Nanobody variants against a Roseateles TraR/DksA family regulator

The target was a TraR/DksA family transcriptional regulator from Roseateles.

Target sequence: MDTSTNSQLASLRQSLESRLSALQAELLAAQRARGAAQDEPEAGDTKDLADRLQHDELDEAQVHRELGAMAAIEAALRRVDDGSYGDCIDCGEPVGLARLQLLPAASRCAACQGLHESRWSRRSE

Starting nanobody, numbered sequentially along the chain: EVQLVESGGGLVQAGESLRLSCAASGSISSFETMGWYRQPPGKQREGVAAIFDNGGTHYAESVKGRFAISKANAKNTVYLQMNSLRPEDTAVYYCKVTYGDEIYWGQGTQVTVSS

Predicted starting complex, target first:
């Protein structure tokens, strides 16, 4: 019944929810901008249409990064709901409050994150 | 899709041993970590032991020296040898595996240690 711990968890949950909402709004705004460009009259000059298509291609990489970030936040919120938030998914030791305050969606302690990155770096080769 | 099949739980007396096993099947042929968690009555789930793909292991302090985790890579199976069992080891034991950021949980097997 540590009120400090409960307050810190509530703050981290709020941060995750705020970041998720912000990403959702950014993705929706990008989608509306793409839709608005497609709704412009087709009688517009061809250069304007080509510019819109180029712009859509540049935005695609950002959308993929944002979807990845949203997925990580959603996974973190599921861990809050099931009571495992703050526990390393690999070893079960605490991730650490300082790490969670900087990276609220972090799923691994620093040691296991290093092992994870080493494994995936080797597979990329 | 990943499926985890746990076995080996049961009722034993204090001081006895049990061996749990968990076989993973499905579309993933290797996992970054395999391990065991437990949920004692009325308490939150806690980590017990983990084994990494490089063979490294990690144990909760409460089980060091009594429990041993191992794996059979060809069978995609993780084992937990539990020796010198105590009543406080009573819990539902869950198998867990990870691949990237994905976590897969077993259904759990009851271990009950009576005095």
């Amino acid at each position: 019944m540590d009120t400090s711990t409960n307050s810190q968890l509530a703050s981290l949950r709020q941060s995750l929810e705020s970041r998720l909402s912000a990403l959702q709004a950014e993705l929706l705004a990008a989608q509306r901008a793409r839709g608005a460009a497609q709704d412009e009259p087709e009688a517009g000059d061809t250069k304007d249409l080509a510019d819109r298509l180029q712009h859509d291609e540049l935005d695609e990489a950002q959308v993929h990064r944002e979807l990845g970030a949203m997925a990580a936040i959603e996974a973190a919120l599921r861990r809050v709901d099931d009571g495992s938030y703050g526990d390393c998914i690999d070893c079960g030791e605490p991730v650490g409050l300082a790490r969670l305050q900087l990276l609220p969606a972090a799923s691994r302690c620093a040691a296991c994150q290093g092992l994870h990155e080493s494994r995936w770096s080797r597979r990329s080769e | 899709e990943v499926q985890l099949v746990e076995s080996g739980g049961g009722l034993v007396q204090a001081g006895e041993s049990l061996r749990l096993s968990c076989a993973a099947s499905g579309s993933i042929s290797s996992f970054e970590t395999m391990g065991w968690y437990r949920q004692p009555p009325g308490k939150q789930r806690e980590g017990v032991a983990a084994i990494f793909d490089n063979g490294g292991t990690h144990y909760a302090e409460s089980v060091k020296g009594r429990f041993a985790i191992s794996k059979a890579n060809a069978k995609n199976t993780v084992y937990l040898q539990m020796n010198s069992l105590r009543p406080e080891d009573t819990a539902v034991y869950y198998c867990k595996v990870t691949y990237g950021d994905e976590i897969y949980w077993g259904q759990g097997t009851q271990v009950t240690v009576s005095s």

Every structure and outcome here is a computed prediction, and none comes from measurement.

The first variant swapped F52I in the binder's CDR2 and D101N in CDR3. The starting design, which served as the reference, had no reliable pose, so neither old residue had assignable contacts. The predicted effect was negative. The variant could not be placed reliably either, leaving no contacts to explain the drop.

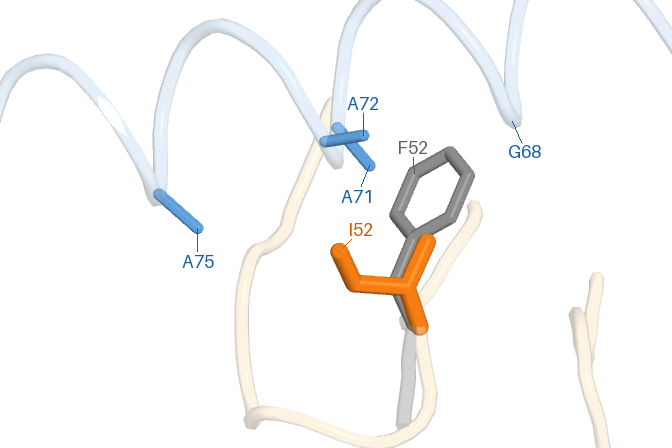
F52I near target G68, A71, A72 and A75, with the old binder laid onto the new pose (old side chain gray, new one orange, target residues blue). In every panel, a dashed line is a polar contact in that particular model; the text follows the consensus of the predictions, so the two can differ.

S30D put an acid in CDR1 in place of a serine with no established partner. The calculation showed essentially no change, and the swap was not kept. D30 did make a backbone hydrogen bond to target R119, without evident benefit.

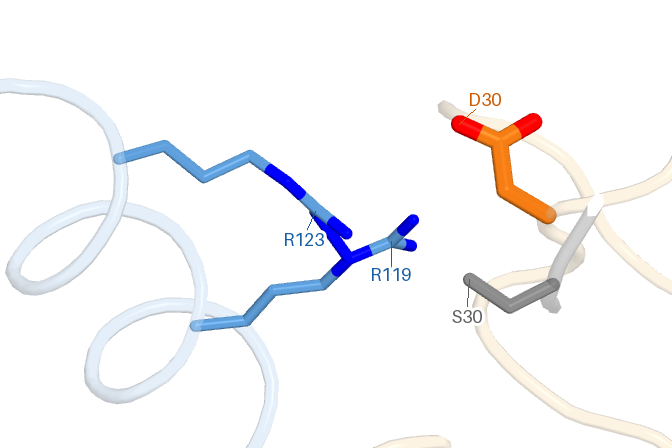
S30D with target R119 and R123.

E32N in CDR1 was paired with K96H in CDR3, replacing two charged residues whose contacts were likewise unknown. The pair was disfavored by the calculation. The binding position stayed uncertain, and neither swap could be singled out as the cause.

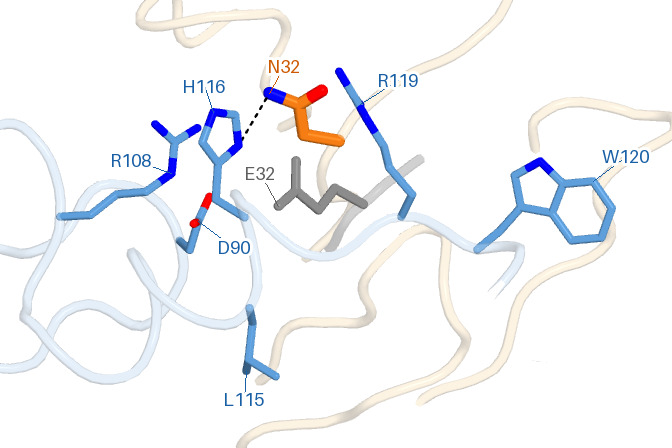
E32N with target D90, R108, L115, H116, R119 and W120.

F52G and K96Y came next, again at positions with no defined contacts in the reference. By the model, this variant was less likely to bind. It too lacked a dependable pose, so the structure offered no explanation.

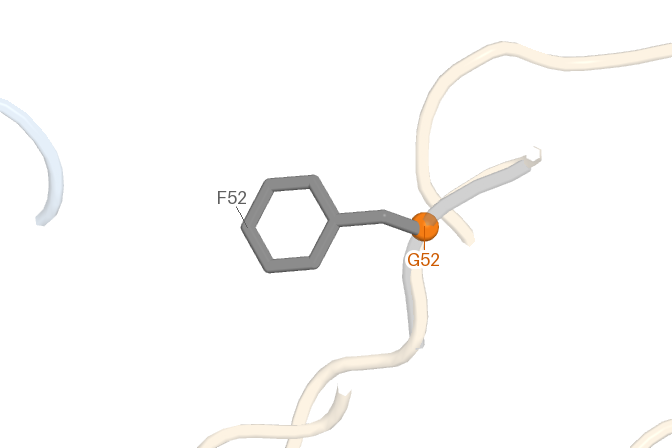
F52G, with the old binder laid onto the new pose and no target residue close enough to draw.

F52H was combined with G100D in CDR3, where the glycine, like F52, had no known partner. The predicted effect was positive, and this variant became the reference. It had a defined pose, with H52 resting against target C112 and L115, while D100 made a backbone hydrogen bond to target R108 and lay against W120. A smaller, more polar ring may suit this site, and an acid may suit the nearby arginine, but the two contributions could not be separated.

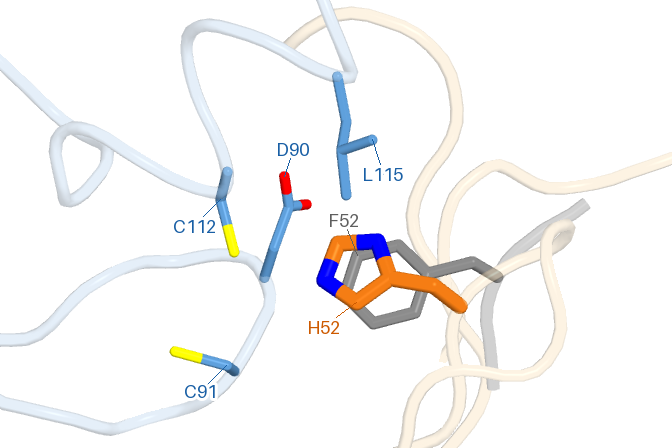
F52H with target D90, C91, C112 and L115.

S30T, E32R and H58L were then made together. In the reference, S30 hydrogen-bonded to target R119, and H58 in CDR2 touched target C91. E32 formed a salt bridge with target R108, hydrogen-bonded to H116 and W120, and packed against H116, R119 and W120, though it also lay near the like-charged D90. The combination was computed to be strongly unfavorable. No reliable pose remained. Placing an arginine among the target's arginines was a plausible cause, although the other swaps may have contributed.

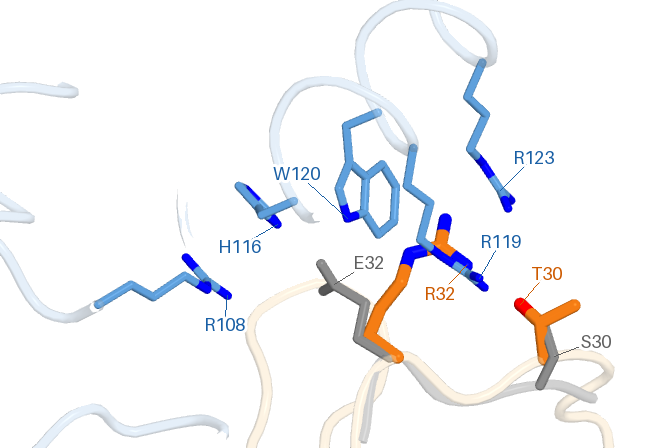
E32R and S30T with target R108, H116, R119, W120 and R123, the variant laid onto the earlier design's pose.

S30D returned alongside T98S in CDR3. S30 had hydrogen-bonded to target R119, and T98 to target D90. The prediction was about level with the reference, which stayed in place. D30 formed a backbone hydrogen bond and a salt bridge with R119, S98 retained the bond to D90, and binder T33 gained one to the D90 backbone. Serine apparently supplied the hydroxyl as well as threonine did, but the added contacts brought no net gain.

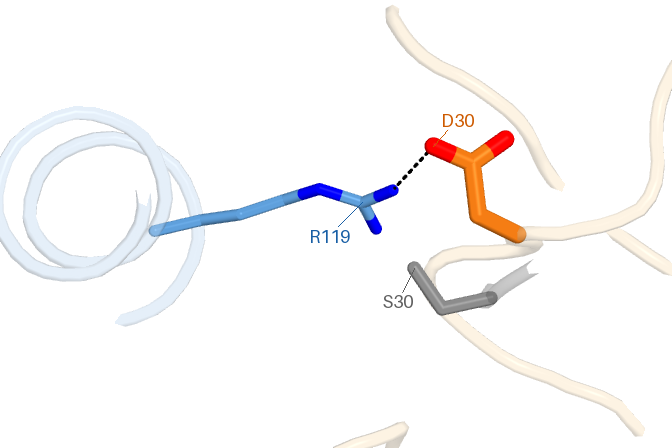
S30D with target R119.

I103R replaced a CDR3 isoleucine that lay against target I89. The calculation disfavored it, and the pose became uncertain. A long, charged side chain was probably a poor substitute in this hydrophobic contact.

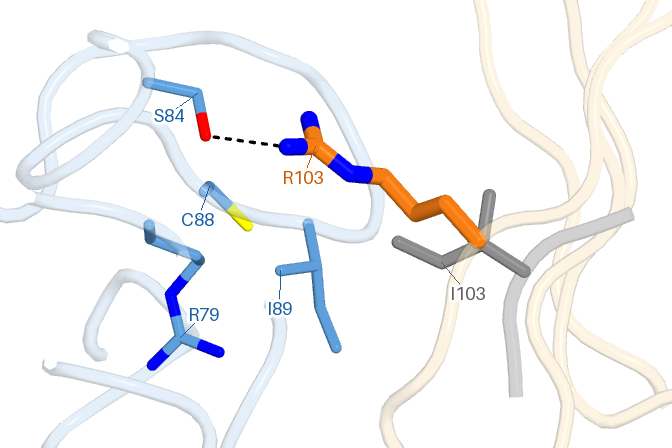
I103R with target R79, S84, C88 and I89.

N54E in CDR2 was tried with D101M. N54 had only grazed target L115, whereas D101 formed a salt bridge with target R108. The predicted effect was neutral, and neither swap was carried forward from this variant. E54 leaned on target R119, and M101 reached target A71 and A72. Binder T33, H58 and T98 also picked up contacts with target D90, E93 and I89, respectively. These gains may have roughly offset the lost salt bridge.

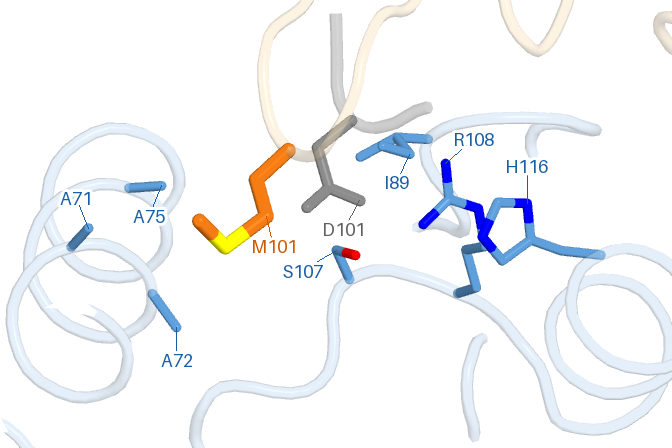
D101M with target A71, A72, A75, I89, S107, R108 and H116.

S30D was next tested alone on the same reference, where the serine hydrogen-bonded to target R119. The model found little difference, and the reference stood. D30 made a backbone hydrogen bond to R119 and salt bridges with target R119 and R123, while binder E32 lost its packing against target W120. Charge pairs exposed to water often yield little, which may account for the flat result.

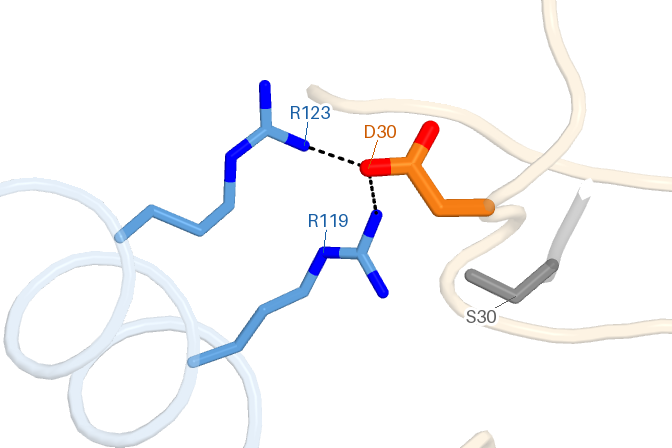
S30D with target R119 and R123.

Another variant brought together S30D, T98S and D101M. The old residues had contacted target R119, D90 and R108, respectively. This set was computed to be favorable and became the new reference. D30 again paired with R119 and R123, and S98 kept the bond to D90 while also touching target I89. M101 lay across target A71, A72 and A75 and made a backbone hydrogen bond to R79. Elsewhere, binder E32 gained a salt bridge with R119 and moved clear of D90, though it lost its packing on W120, and binder R45 paired with target D82. Methionine plausibly suited the nonpolar, alanine-rich face of the helix. Each swap had appeared before in a neutral variant, however, so the credit belonged to the combination.

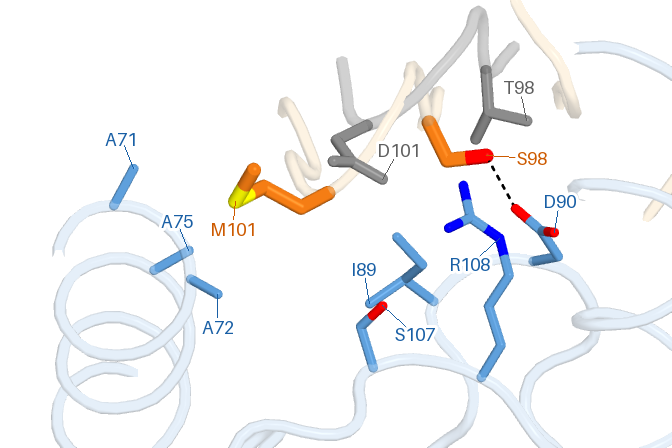
D101M and T98S with target A71, A72, A75, I89, D90, S107 and R108.

T33R in CDR1 was paired with M101K. T33 had sat against target D90 and hydrogen-bonded to its backbone, and M101 had covered the target's alanine patch and bonded to R79. The predicted effect was strongly negative, and the model could no longer settle on a pose. Arginine may have been too large for position 33, and lysine would have brought a charge to a nonpolar surface near target R108. Either could have been responsible.

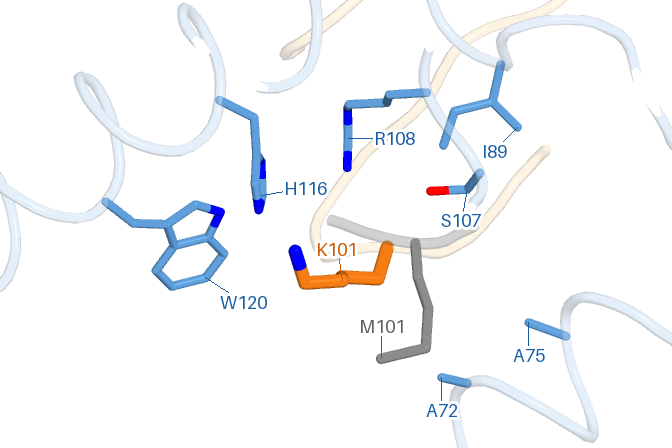
M101K with target A72, A75, I89, S107, R108, H116 and W120, the variant laid onto the earlier design's pose.

E32Y exchanged the glutamate that formed salt bridges with target R108 and R119 and hydrogen-bonded to H116. The variant was less likely to bind, according to the model. Y32 found no stable partner, and binder D30 lost its bonds to R119. Binder T33 and S98 gained hydrogen bonds to target D90 and I89, evidently not enough to compensate. This single swap suggested that the basic patch needs an acid here, consistent with the earlier variants containing E32N and E32R.

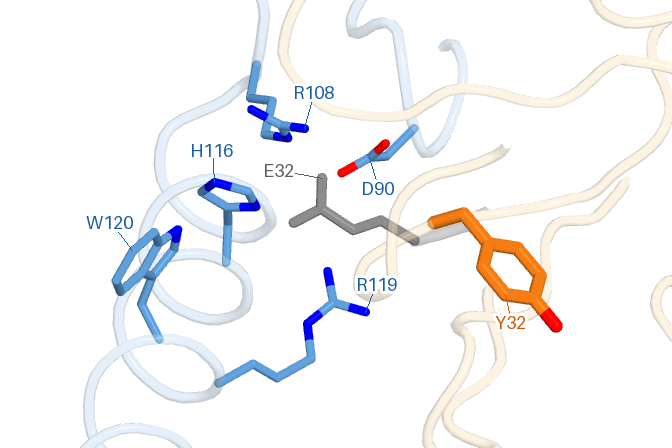
E32Y with target D90, R108, H116, R119 and W120.

A50Y enlarged a CDR2 alanine that only brushed target D90 and C91. It was heavily disfavored by the calculation, and no trustworthy pose was found. The light contact probably reflected a narrow gap, with too little room for an aromatic ring.

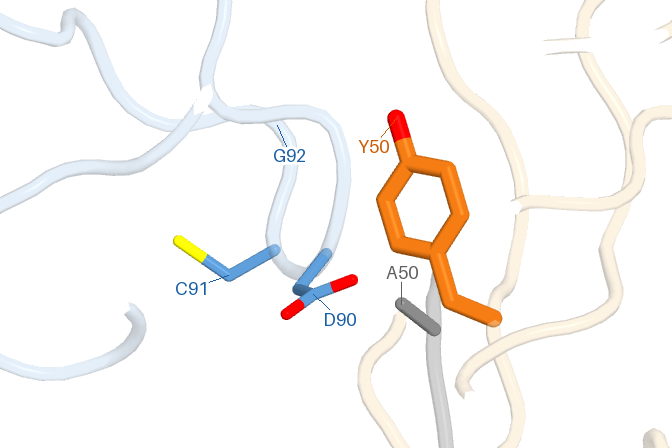
A50Y with target D90, C91 and G92.

T33A removed the hydroxyl and a methyl group from the threonine that packed against target D90 and bonded to its backbone. The swap was computed to be strongly favorable, and the variant became the reference. A33 still touched D90, without the hydrogen bond. Binder S98 gained a bond to the backbone of target I89, and framework W105 settled against target D82 and S84. Binder D30 lost its salt bridge with target R123, and binder R45 let go of D82. The smaller side chain probably let the binder seat better on the target loop, outweighing those losses.

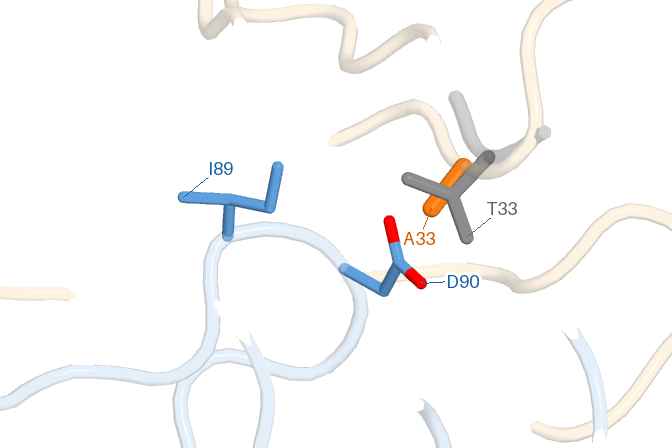
T33A with target I89 and D90.

A33D was combined with I103W. A33 had rested on target D90, and I103 on target R79 and I89. The predicted effect was sharply negative, with no reliable pose. An aspartate beside D90 would be expected to repel it, and tryptophan may have overfilled the space at position 103, but the variant did not distinguish between these causes.

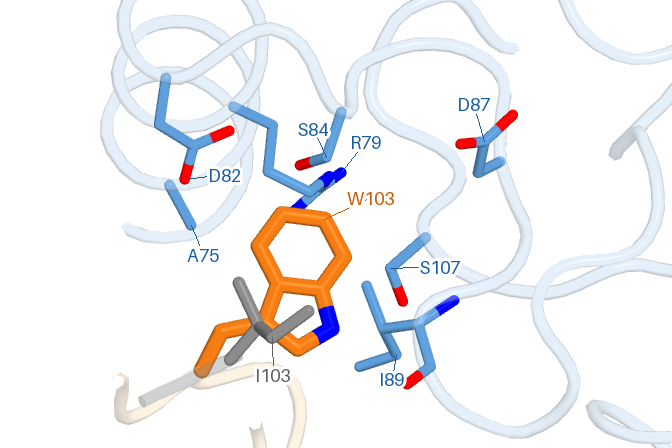
I103W with target A75, R79, D82, S84, D87, I89 and S107, the variant laid onto the earlier design's pose.

I103E put an acid in place of the same isoleucine, which packed against target R79 and I89. By the model, this variant was far less likely to bind. E103 ended up near the like-charged target D82. Hydrogen bonds were also lost from binder Y37 to target D87, from binder K96 to the D90 backbone, and between M101 and target R79. Since arginine had fared poorly here too, the site probably needs a nonpolar side chain more than a charge of either sign.

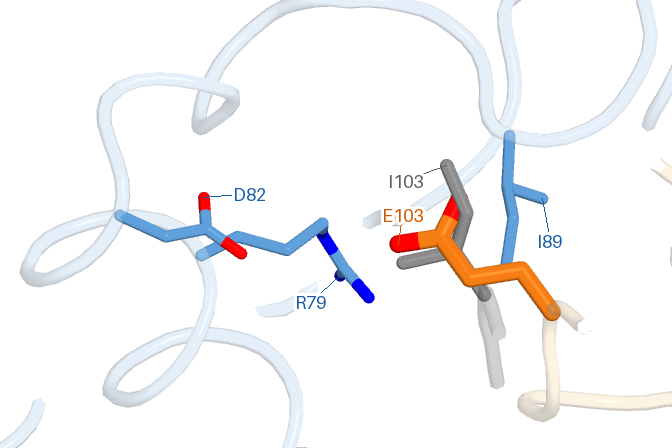
I103E with target R79, D82 and I89.

The best design overall was the reference established by T33A, carrying S30D, T33A, F52H, T98S, G100D and D101M. It was predicted to be much more likely to bind than the starting design, although confidence in its modelled interface was only moderate.

Final sequence: EVQLVESGGGLVQAGESLRLSCAASGSISDFEAMGWYRQPPGKQREGVAAIHDNGGTHYAESVKGRFAISKANAKNTVYLQMNSLRPEDTAVYYCKVSYDMEIYWGQGTQVTVSS

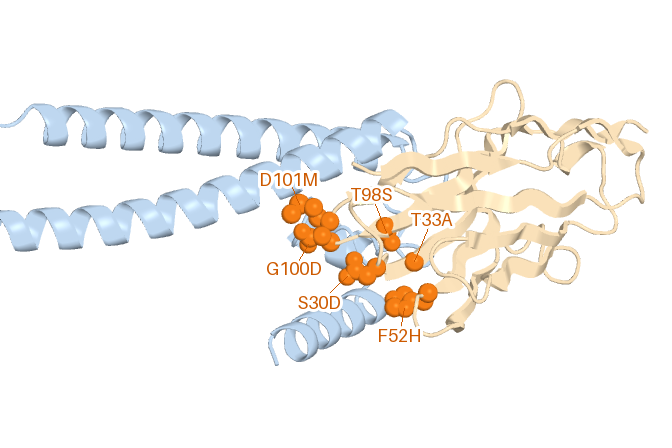
The whole final complex, with the target pale blue, the binder pale orange and the side chains that differ from the start as orange spheres.

The predictions favored a binder that met the target's basic patch with acids. Binder E32, which engaged target R108, H116 and R119, had the clearest support. D30 and D53 also paired with R119, though S30D alone made little difference, and E102 paired with target R78. H52, against target D90 and L115, and D100, at R108 and W120, were favored as a pair.

Against the target loop around D90 and C91, the calculation preferred small side chains, with alanine at binder positions 33 and 50. Binder Y37, K96 and S98 supplied hydrogen bonds to target D87, I89 and D90, and W105 covered D82 and S84. Medium-sized nonpolar side chains suited the neighboring surface: I103 on target R79 and I89, and M101, as part of a combination, on A71, A72 and A75. The changes to avoid, by these predictions, were loss of the acid at binder position 32, bulk at 33 or 50, either charge at 103 and, less certainly, lysine at 101.